Engineer: A glutamate on a strand of our target, a bacterial ChrR-like cupin domain-containing protein, meets an arginine from an antibody Fv.

The target is: MPKPELEFHTPSEEWSSAGTPGIWDRRLSHDPDTGDTTAFQRYEPGAASAPVVITHDFWEEVILLDGDLHDITAARTFTAGMYACRPPCMPHGPYRSETGCLMFVTTRY

The starting Fv is: VH: QVQLVESGGGVVQPGRSLRLSCAASGFTFSISDMHWVRQAPGKGLEWVAVIKFGDGKKYSVDSVKGRFTISRDNSKNTLFLQMNSLRAEDTAVYYCAKPGRTRTPEGKLGVWGQGTTVTVSS VL: QSVLTQPPSVSAAPGQKVTISCSGSSSIGEYFVASWYQQLPGTAPKLLIYDNKYRPSGIPDRFSGSKSGTSTTLGITGLQTGDEADYYCGTADVSKYIFVFGGGTKLTVL

Predicted starting complex, target first:
Amino acid sequence: MPKPELEFHTPSEEWSSAGTPGIWDRRLSHDPDTGDTTAFQRYEPGAASAPVVITHDFWEEVILLDGDLHDITAARTFTAGMYACRPPCMPHGPYRSETGCLMFVTTRY
Amino acid sequence: QVQLVESGGGVVQPGRSLRLSCAASGFTFSISDMHWVRQAPGKGLEWVAVIKFGDGKKYSVDSVKGRFTISRDNSKNTLFLQMNSLRAEDTAVYYCAKPGRTRTPEGKLGVWGQGTTVTVSS
Amino acid sequence: QSVLTQPPSVSAAPGQKVTISCSGSSSIGEYFVASWYQQLPGTAPKLLIYDNKYRPSGIPDRFSGSKSGTSTTLGITGLQTGDEADYYCGTADVSKYIFVFGGGTKLTVL
Repeated sequence: MPKPELEFHTPSEEWSSAGTPGIWDRRLSHDPDTGDTTAFQRYEPGAASAPVVITHDFWEEVILLDGDLHDITAARTFTAGMYACRPPCMPHGPYRSETGCLMFVTTRY
Repeated sequence: QVQLVESGGGVVQPGRSLRLSCAASGFTFSISDMHWVRQAPGKGLEWVAVIKFGDGKKYSVDSVKGRFTISRDNSKNTLFLQMNSLRAEDTAVYYCAKPGRTRTPEGKLGVWGQGTTVTVSS
Repeated sequence: QSVLTQPPSVSAAPGQKVTISCSGSSSIGEYFVASWYQQLPGTAPKLLIYDNKYRPSGIPDRFSGSKSGTSTTLGITGLQTGDEADYYCGTADVSKYIFVFGGGTKLTVL
């Protein structure tokens, strides 16, 4: 079934582990047939992704809403307002966030 | 629709080798991690190995390291498991599997083949 | 010494509810993300629950998942005789770049 038709509403406040300490997803919408998902993702202060370069088999778009995100491979720190559009297979990260961060993320197959 | 079909199982003596194949269709094989999982008779599931797309890194359970090699041929949409120095404890049904479509970390096995049986007996 | 521990068996009558537990060891910690698999007799496993609580398309809502700390639970309501199967929890062990399954739970519908 496709993503739901939802007008402005208060989304669930539930944060789910992303499988790494200090990294959390808060799902906003999801299509269980395709896997397409919209979510917030949060890093706690000092949190880091797994120490490997990340690739996925989906399109990913991210806007950093708050805080900092450091790309360890690129040795660059990203801050609020910055945007990423990642096609499938694009290598990126790993990341850490010194102060914590909040991101708005879409995943499309 | 997504399909995974294993082949290459059989009865072999200890110390011999077998090569399993998994024919894949209905998805973009070259950008999917691929896994092997086995199940000994009357026992639970045991994950065996993964080959990552992209950098092609391979990981396996300790009990098969040095003996089993996972590999893939993206031009033929085929996953392989080369099993050398087979032991009686390798007797199992071998399944290939691919990740589910999720946003979260790897390790969700969304699509499974029907399995191929390997029997190692003297 | 399983990373994920399940009871070996559970049973309940048709129409009832059953839960199957899956406990993570200290080595996997509390942040693991659980998935659940059903294996009907003589068939390959299939994914029932991913990301602790979500169902793939085609899985009826009488199957549910939850997780609190190191404990994850599969719930099945309105039991049917066709639910008689082995059930496995699974997760990535990120520290070792591998996947692990629990030992499995045989559900008998009496």

Analyst: That is Glu60. Target residues go unprefixed, H: and L: mark the heavy and light chains, and numbering is sequential along each. All structures and binding outcomes here are computed, not measured.

Engineer: What does H:R103V in CDR-H3 do?

Analyst: Predicted affinity decreases sharply. H:Arg103 forms salt bridges with Asp25 and Glu60 while lying against Thr37 and Val105. With valine, the model finds no reliable binding arrangement, probably because a short, neutral side chain cannot pair with those acids.

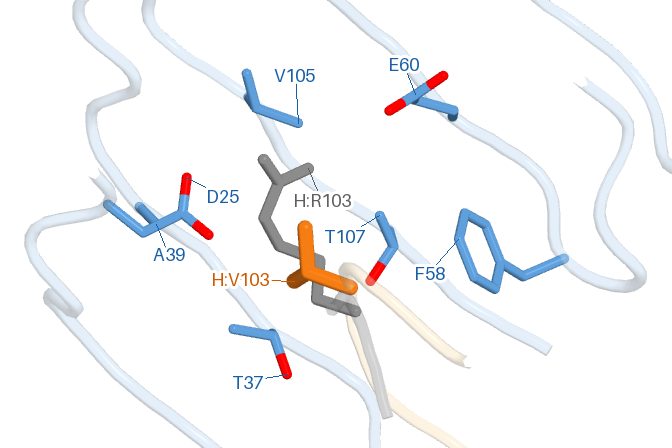
H:R103V is shown near Asp25, Thr37, Glu60 and Val105, with the old side chain gray, the new one orange and target residues blue. Each close-up shows one of several predicted models, with close polar atoms joined by dashes; only those that persist from model to model count as bonds in the text.

Engineer: And L:V33Y in CDR-L1?

Analyst: That variant is less likely to bind, by the model. L:Val33 only grazes Ser17, Ala18 and Gly19. Tyrosine may be too bulky beside this loop, though the variant's placement is uncertain.

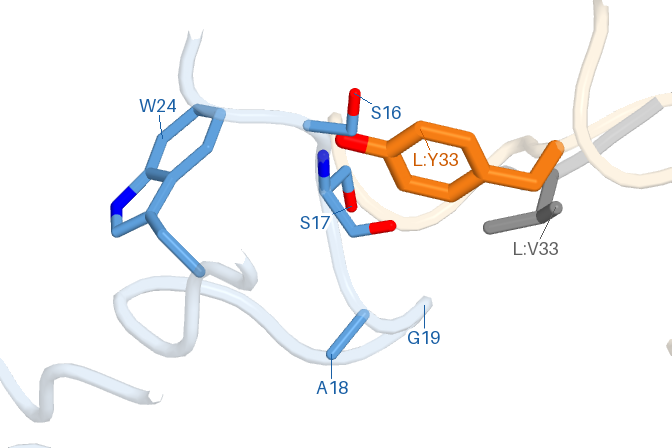
L:V33Y is overlaid on the parent's pose beside Ser17, Ala18 and Gly19.

Engineer: What about L:Y50R in the framework?

Analyst: It is predicted to be very damaging. L:Tyr50 hydrogen-bonds to His30, whereas arginine yields no trustworthy complex. Repulsion from nearby Arg27 is one possible cause.

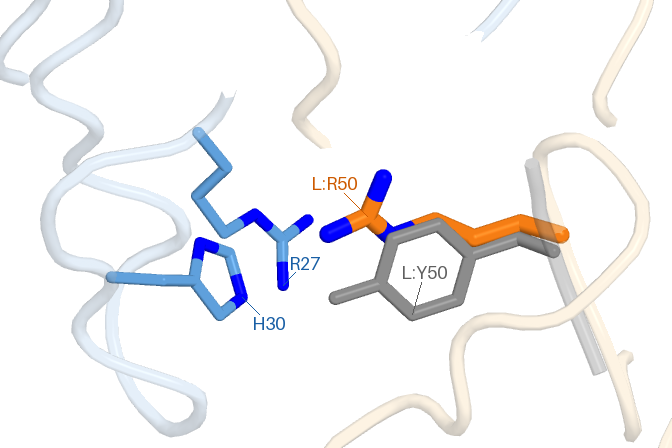
L:Y50R appears with Arg27 and His30.

Engineer: How does H:R101I in CDR-H3 fare?

Analyst: Predicted affinity decreases greatly. H:Arg101 rests against Thr34 and Tyr109. Branched, nonpolar isoleucine may fit there poorly, but its contacts cannot be assigned with confidence.

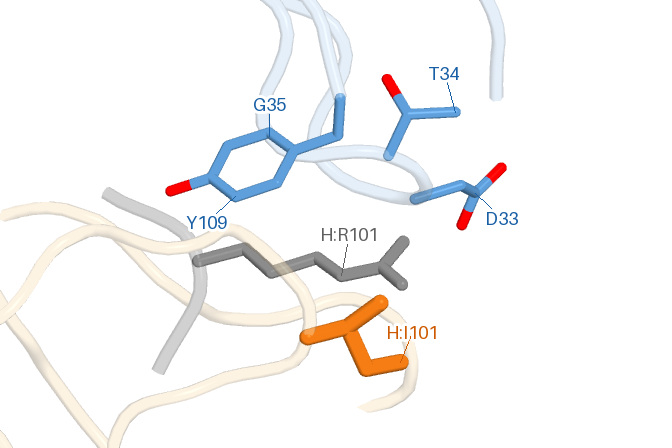
H:R101I is superimposed on the parent's pose near Thr34 and Tyr109.

Engineer: What happens with L:Y50S+L:Y97L?

Analyst: The pair is predicted to be tolerated, without gain, so the parent sequence stays. L:Ser50 loses the His30 bond, while L:Leu97 in CDR-L3 touches Val52 as tyrosine does. H:Arg101 trades packing against Thr34 for a bond to its backbone. The His30 bond seems dispensable, suggesting that arginine at L:50 brings a problem of its own.

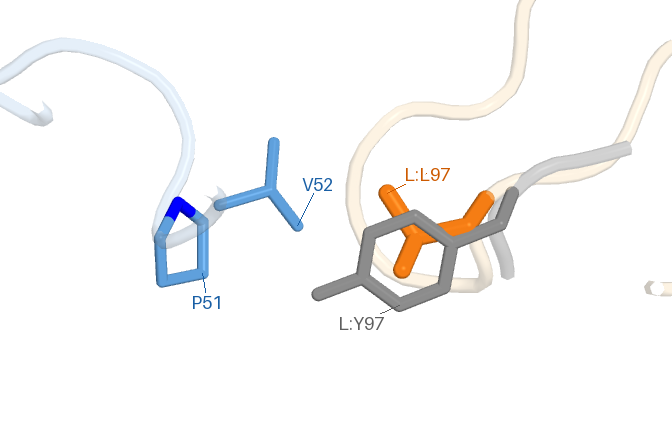
L:Y97L is drawn beside Pro51 and Val52.

Engineer: And H:T102G in CDR-H3?

Analyst: Predicted affinity increases greatly, and this becomes the parent sequence. Both residues hydrogen-bond to Tyr109 through their backbone, but the neighbors change: H:Arg101 gains a bond to the Thr34 backbone, and H:Arg103 adds packing against Asp25. Glycine, flexible and without a side chain, plausibly lets the loop settle closer.

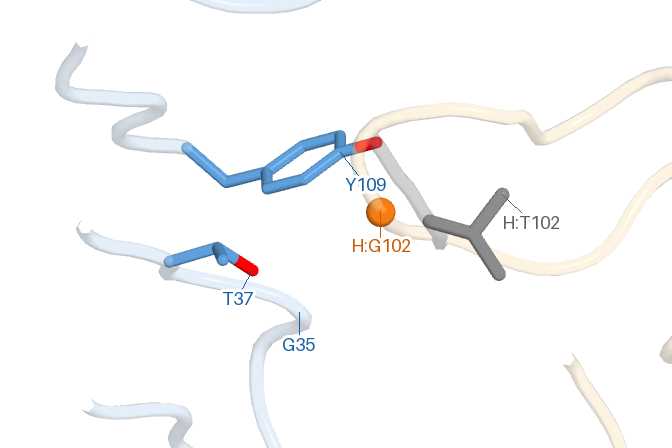
H:T102G is shown with Gly35, Thr37 and Tyr109.

Engineer: What comes of H:R101T+L:V33T?

Analyst: By the model, it is less likely to bind. H:Thr101 still touches Tyr109 but lacks arginine's bond to the Thr34 backbone. L:Thr33 skims Ser17 through Gly19, just as valine does. The lost bond is the likelier cause, although neither mutation is tested alone.

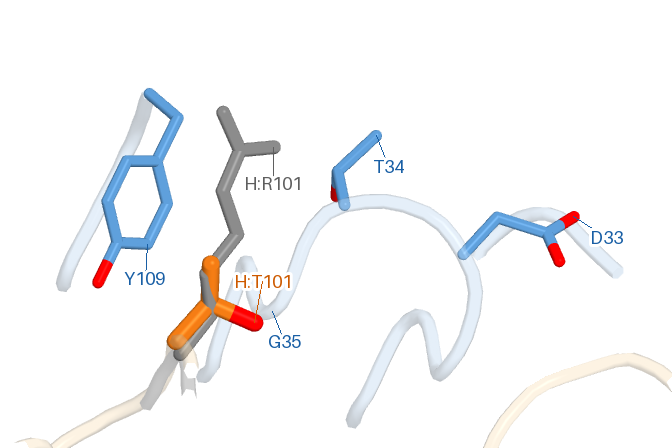
H:R101T appears near Thr34 and Tyr109.

Engineer: How about L:S95Y+L:Y97Q, both in CDR-L3?

Analyst: This combination is predicted to be advantageous and is carried forward. L:Ser95 has no lasting contact, whereas tyrosine reaches Thr20, Ala50 and Pro51. L:Gln97 keeps the Val52 contact. Elsewhere, H:Pro105 meets Phe58 and L:Val94 meets Ala50. An aromatic ring should suit that largely nonpolar patch, but the credit belongs to the pair.

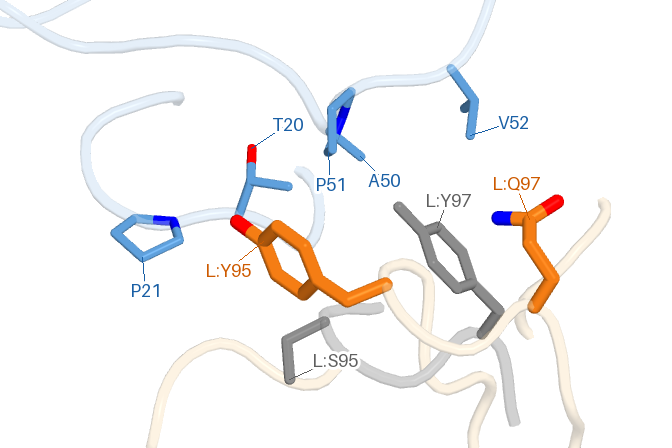
L:S95Y+L:Y97Q is shown with Thr20, Ala50, Pro51 and Val52.

Engineer: And H:R103H+L:Y54P?

Analyst: There is a large decrease in predicted affinity. In the parent sequence, H:Arg103 bridges both acids and hydrogen-bonds to Thr107. Histidine bonds to Asp25 and still touches Thr37, but loses the salt bridges, Thr107 and Val105. In CDR-L2, proline gives up most of L:Tyr54's contact with Arg27. Either mutation could outweigh L:Tyr95's added contact with Pro21.

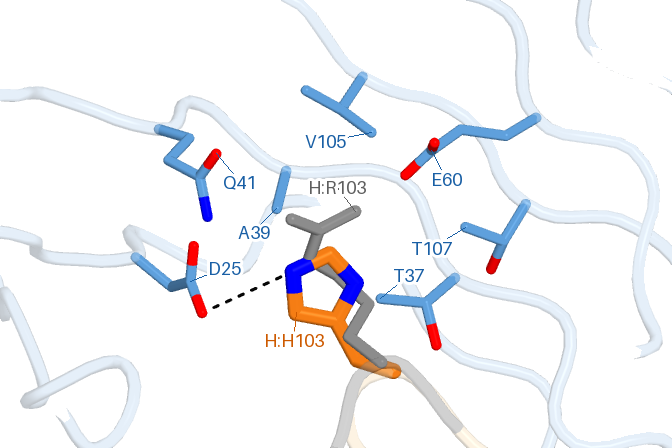
H:R103H is drawn among Asp25, Thr37, Glu60 and Thr107.

Engineer: What does H:G102L do?

Analyst: The variant is far less likely to bind, by the model. The backbone bond to Tyr109 survives, but H:Arg101 lets go of Thr34 and H:Arg103 loses its packing against Asp25, despite new contacts elsewhere, including L:Tyr50 with Arg27. With threonine also trailing glycine, a side chain here appears to hinder the loop's fit.

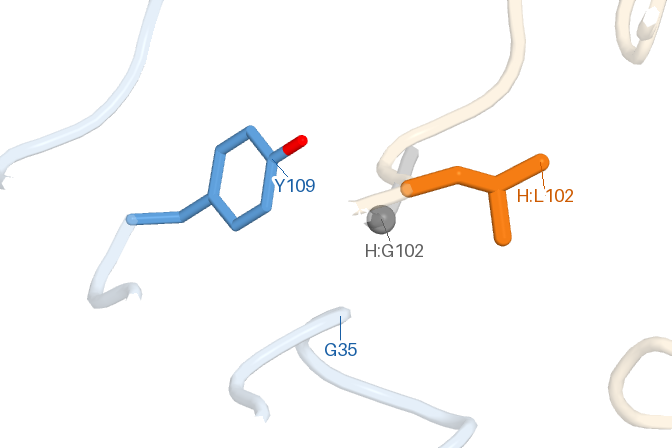
H:G102L appears beside Gly35 and Tyr109.

Engineer: What about H:R103W?

Analyst: It is predicted to be damaging. Tryptophan lies against Thr37, Ala39 and Val105, but forfeits both salt bridges and the Thr107 bond, and H:Pro105 leaves Phe58. Nonpolar bulk apparently cannot replace charge pairing here.

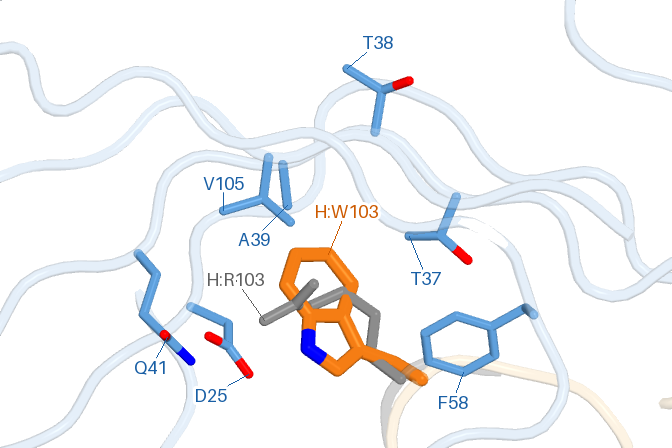
H:R103W is shown with Asp25, Thr37, Ala39 and Val105.

Engineer: And H:F53Y in CDR-H2?

Analyst: Predicted affinity decreases. Both rings sit against Thr55, His56 and Cys89, and tyrosine adds hydrogen bonds to Thr55 and the His56 backbone. The contacts do not explain the decline, though taking a hydroxyl out of water can cost more than its new bonds repay.

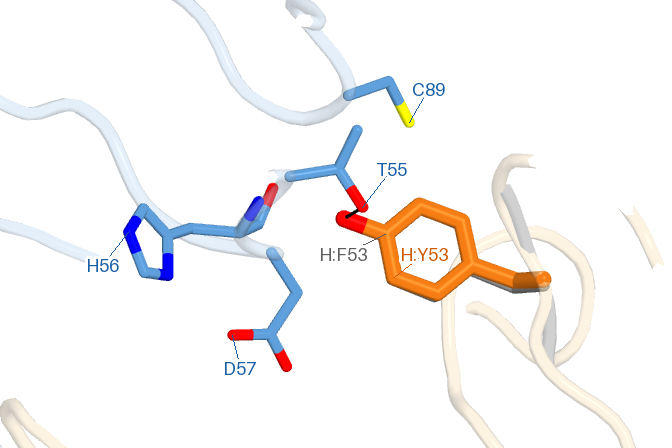
H:F53Y is drawn near Thr55, His56 and Cys89.

Engineer: How does L:Y54L fare?

Analyst: Predicted affinity is essentially unchanged, and the parent sequence keeps tyrosine. Leucine preserves the Arg27 contact and adds His30, while L:Tyr95 picks up Pro21. However, L:Lys53 comes close to the likewise positive Arg27, which may offset those gains.

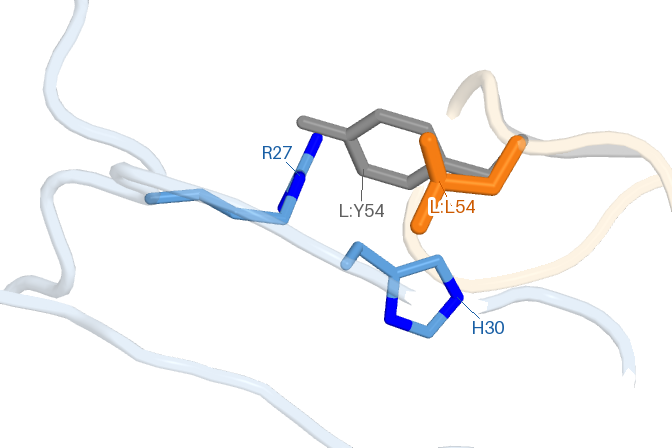
L:Y54L appears with Arg27 and His30.

Engineer: What happens with L:V94I in CDR-L3?

Analyst: Binding becomes less likely, by the model. Isoleucine retains Ala50 and adds Thr20, and L:Tyr95 gains Pro21. Meanwhile L:Tyr31 exchanges Trp24 for Gly19, and H:Pro105 loses Phe58. The extra methyl group may nudge neighboring loops into a poorer fit.

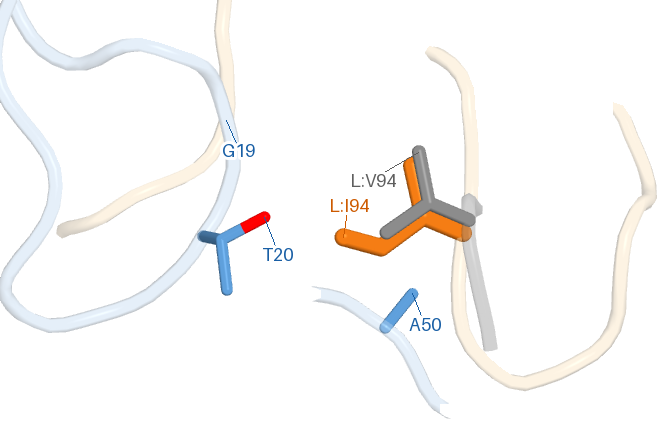
L:V94I is shown beside Gly19, Thr20 and Ala50.

Engineer: And H:G107F in CDR-H3?

Analyst: Predicted affinity increases, so the mutation joins the parent sequence. Glycine makes no consistent contact, while phenylalanine rests on Gly19. H:Thr104 also gains Ala18, although H:Pro105 parts from Phe58. Gly19 has no side chain, so it probably offers the ring accessible backbone to cover.

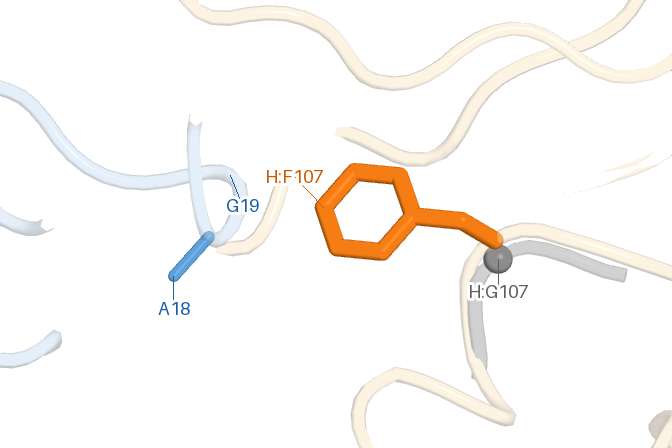
H:G107F is drawn with Ala18 and Gly19.

Engineer: Which variant ranks highest overall?

Analyst: The one carrying H:T102G+H:G107F+L:S95Y+L:Y97Q. Its predicted affinity is far above the start's, and its interface is modelled with confidence.

Its sequence is: VH: QVQLVESGGGVVQPGRSLRLSCAASGFTFSISDMHWVRQAPGKGLEWVAVIKFGDGKKYSVDSVKGRFTISRDNSKNTLFLQMNSLRAEDTAVYYCAKPGRGRTPEFKLGVWGQGTTVTVSS VL: QSVLTQPPSVSAAPGQKVTISCSGSSSIGEYFVASWYQQLPGTAPKLLIYDNKYRPSGIPDRFSGSKSGTSTTLGITGLQTGDEADYYCGTADVYKQIFVFGGGTKLTVL

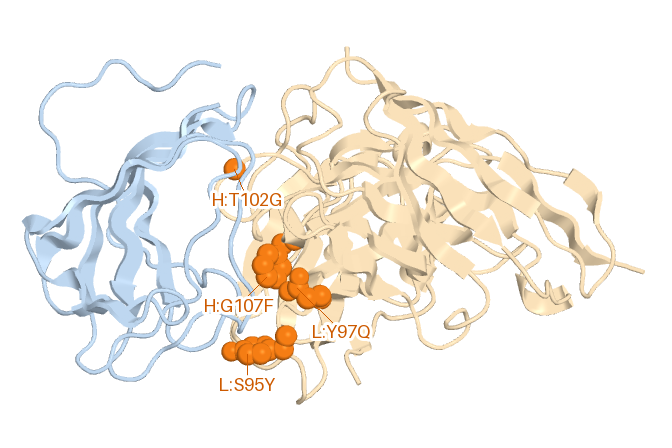
The whole final complex shows the target in pale blue and the binder in pale orange, with side chains that differ from the start as orange spheres.

Engineer: So what does this target want from a binder?

Analyst: The predictions favor arginine at H:103 for Asp25 and Glu60, arginine at H:101 for Thr34 and Tyr109, and glycine between them. Around that core, they favor phenylalanine at H:53 against Thr55, His56 and Cys89, phenylalanine at H:107 over Gly19, and tyrosine at L:95 against Ala50 and Pro51, accompanied by glutamine at L:97. L:Asp51 and L:Lys53, neither of them varied, supply salt bridges to Arg27 and Glu14. L:54 accepts leucine as well as tyrosine.

The predictions disfavor replacing either of those arginines, adding a side chain at H:102, enlarging L:33 or L:94, placing arginine at L:50, or adding a hydroxyl at H:53, even though it makes more hydrogen bonds.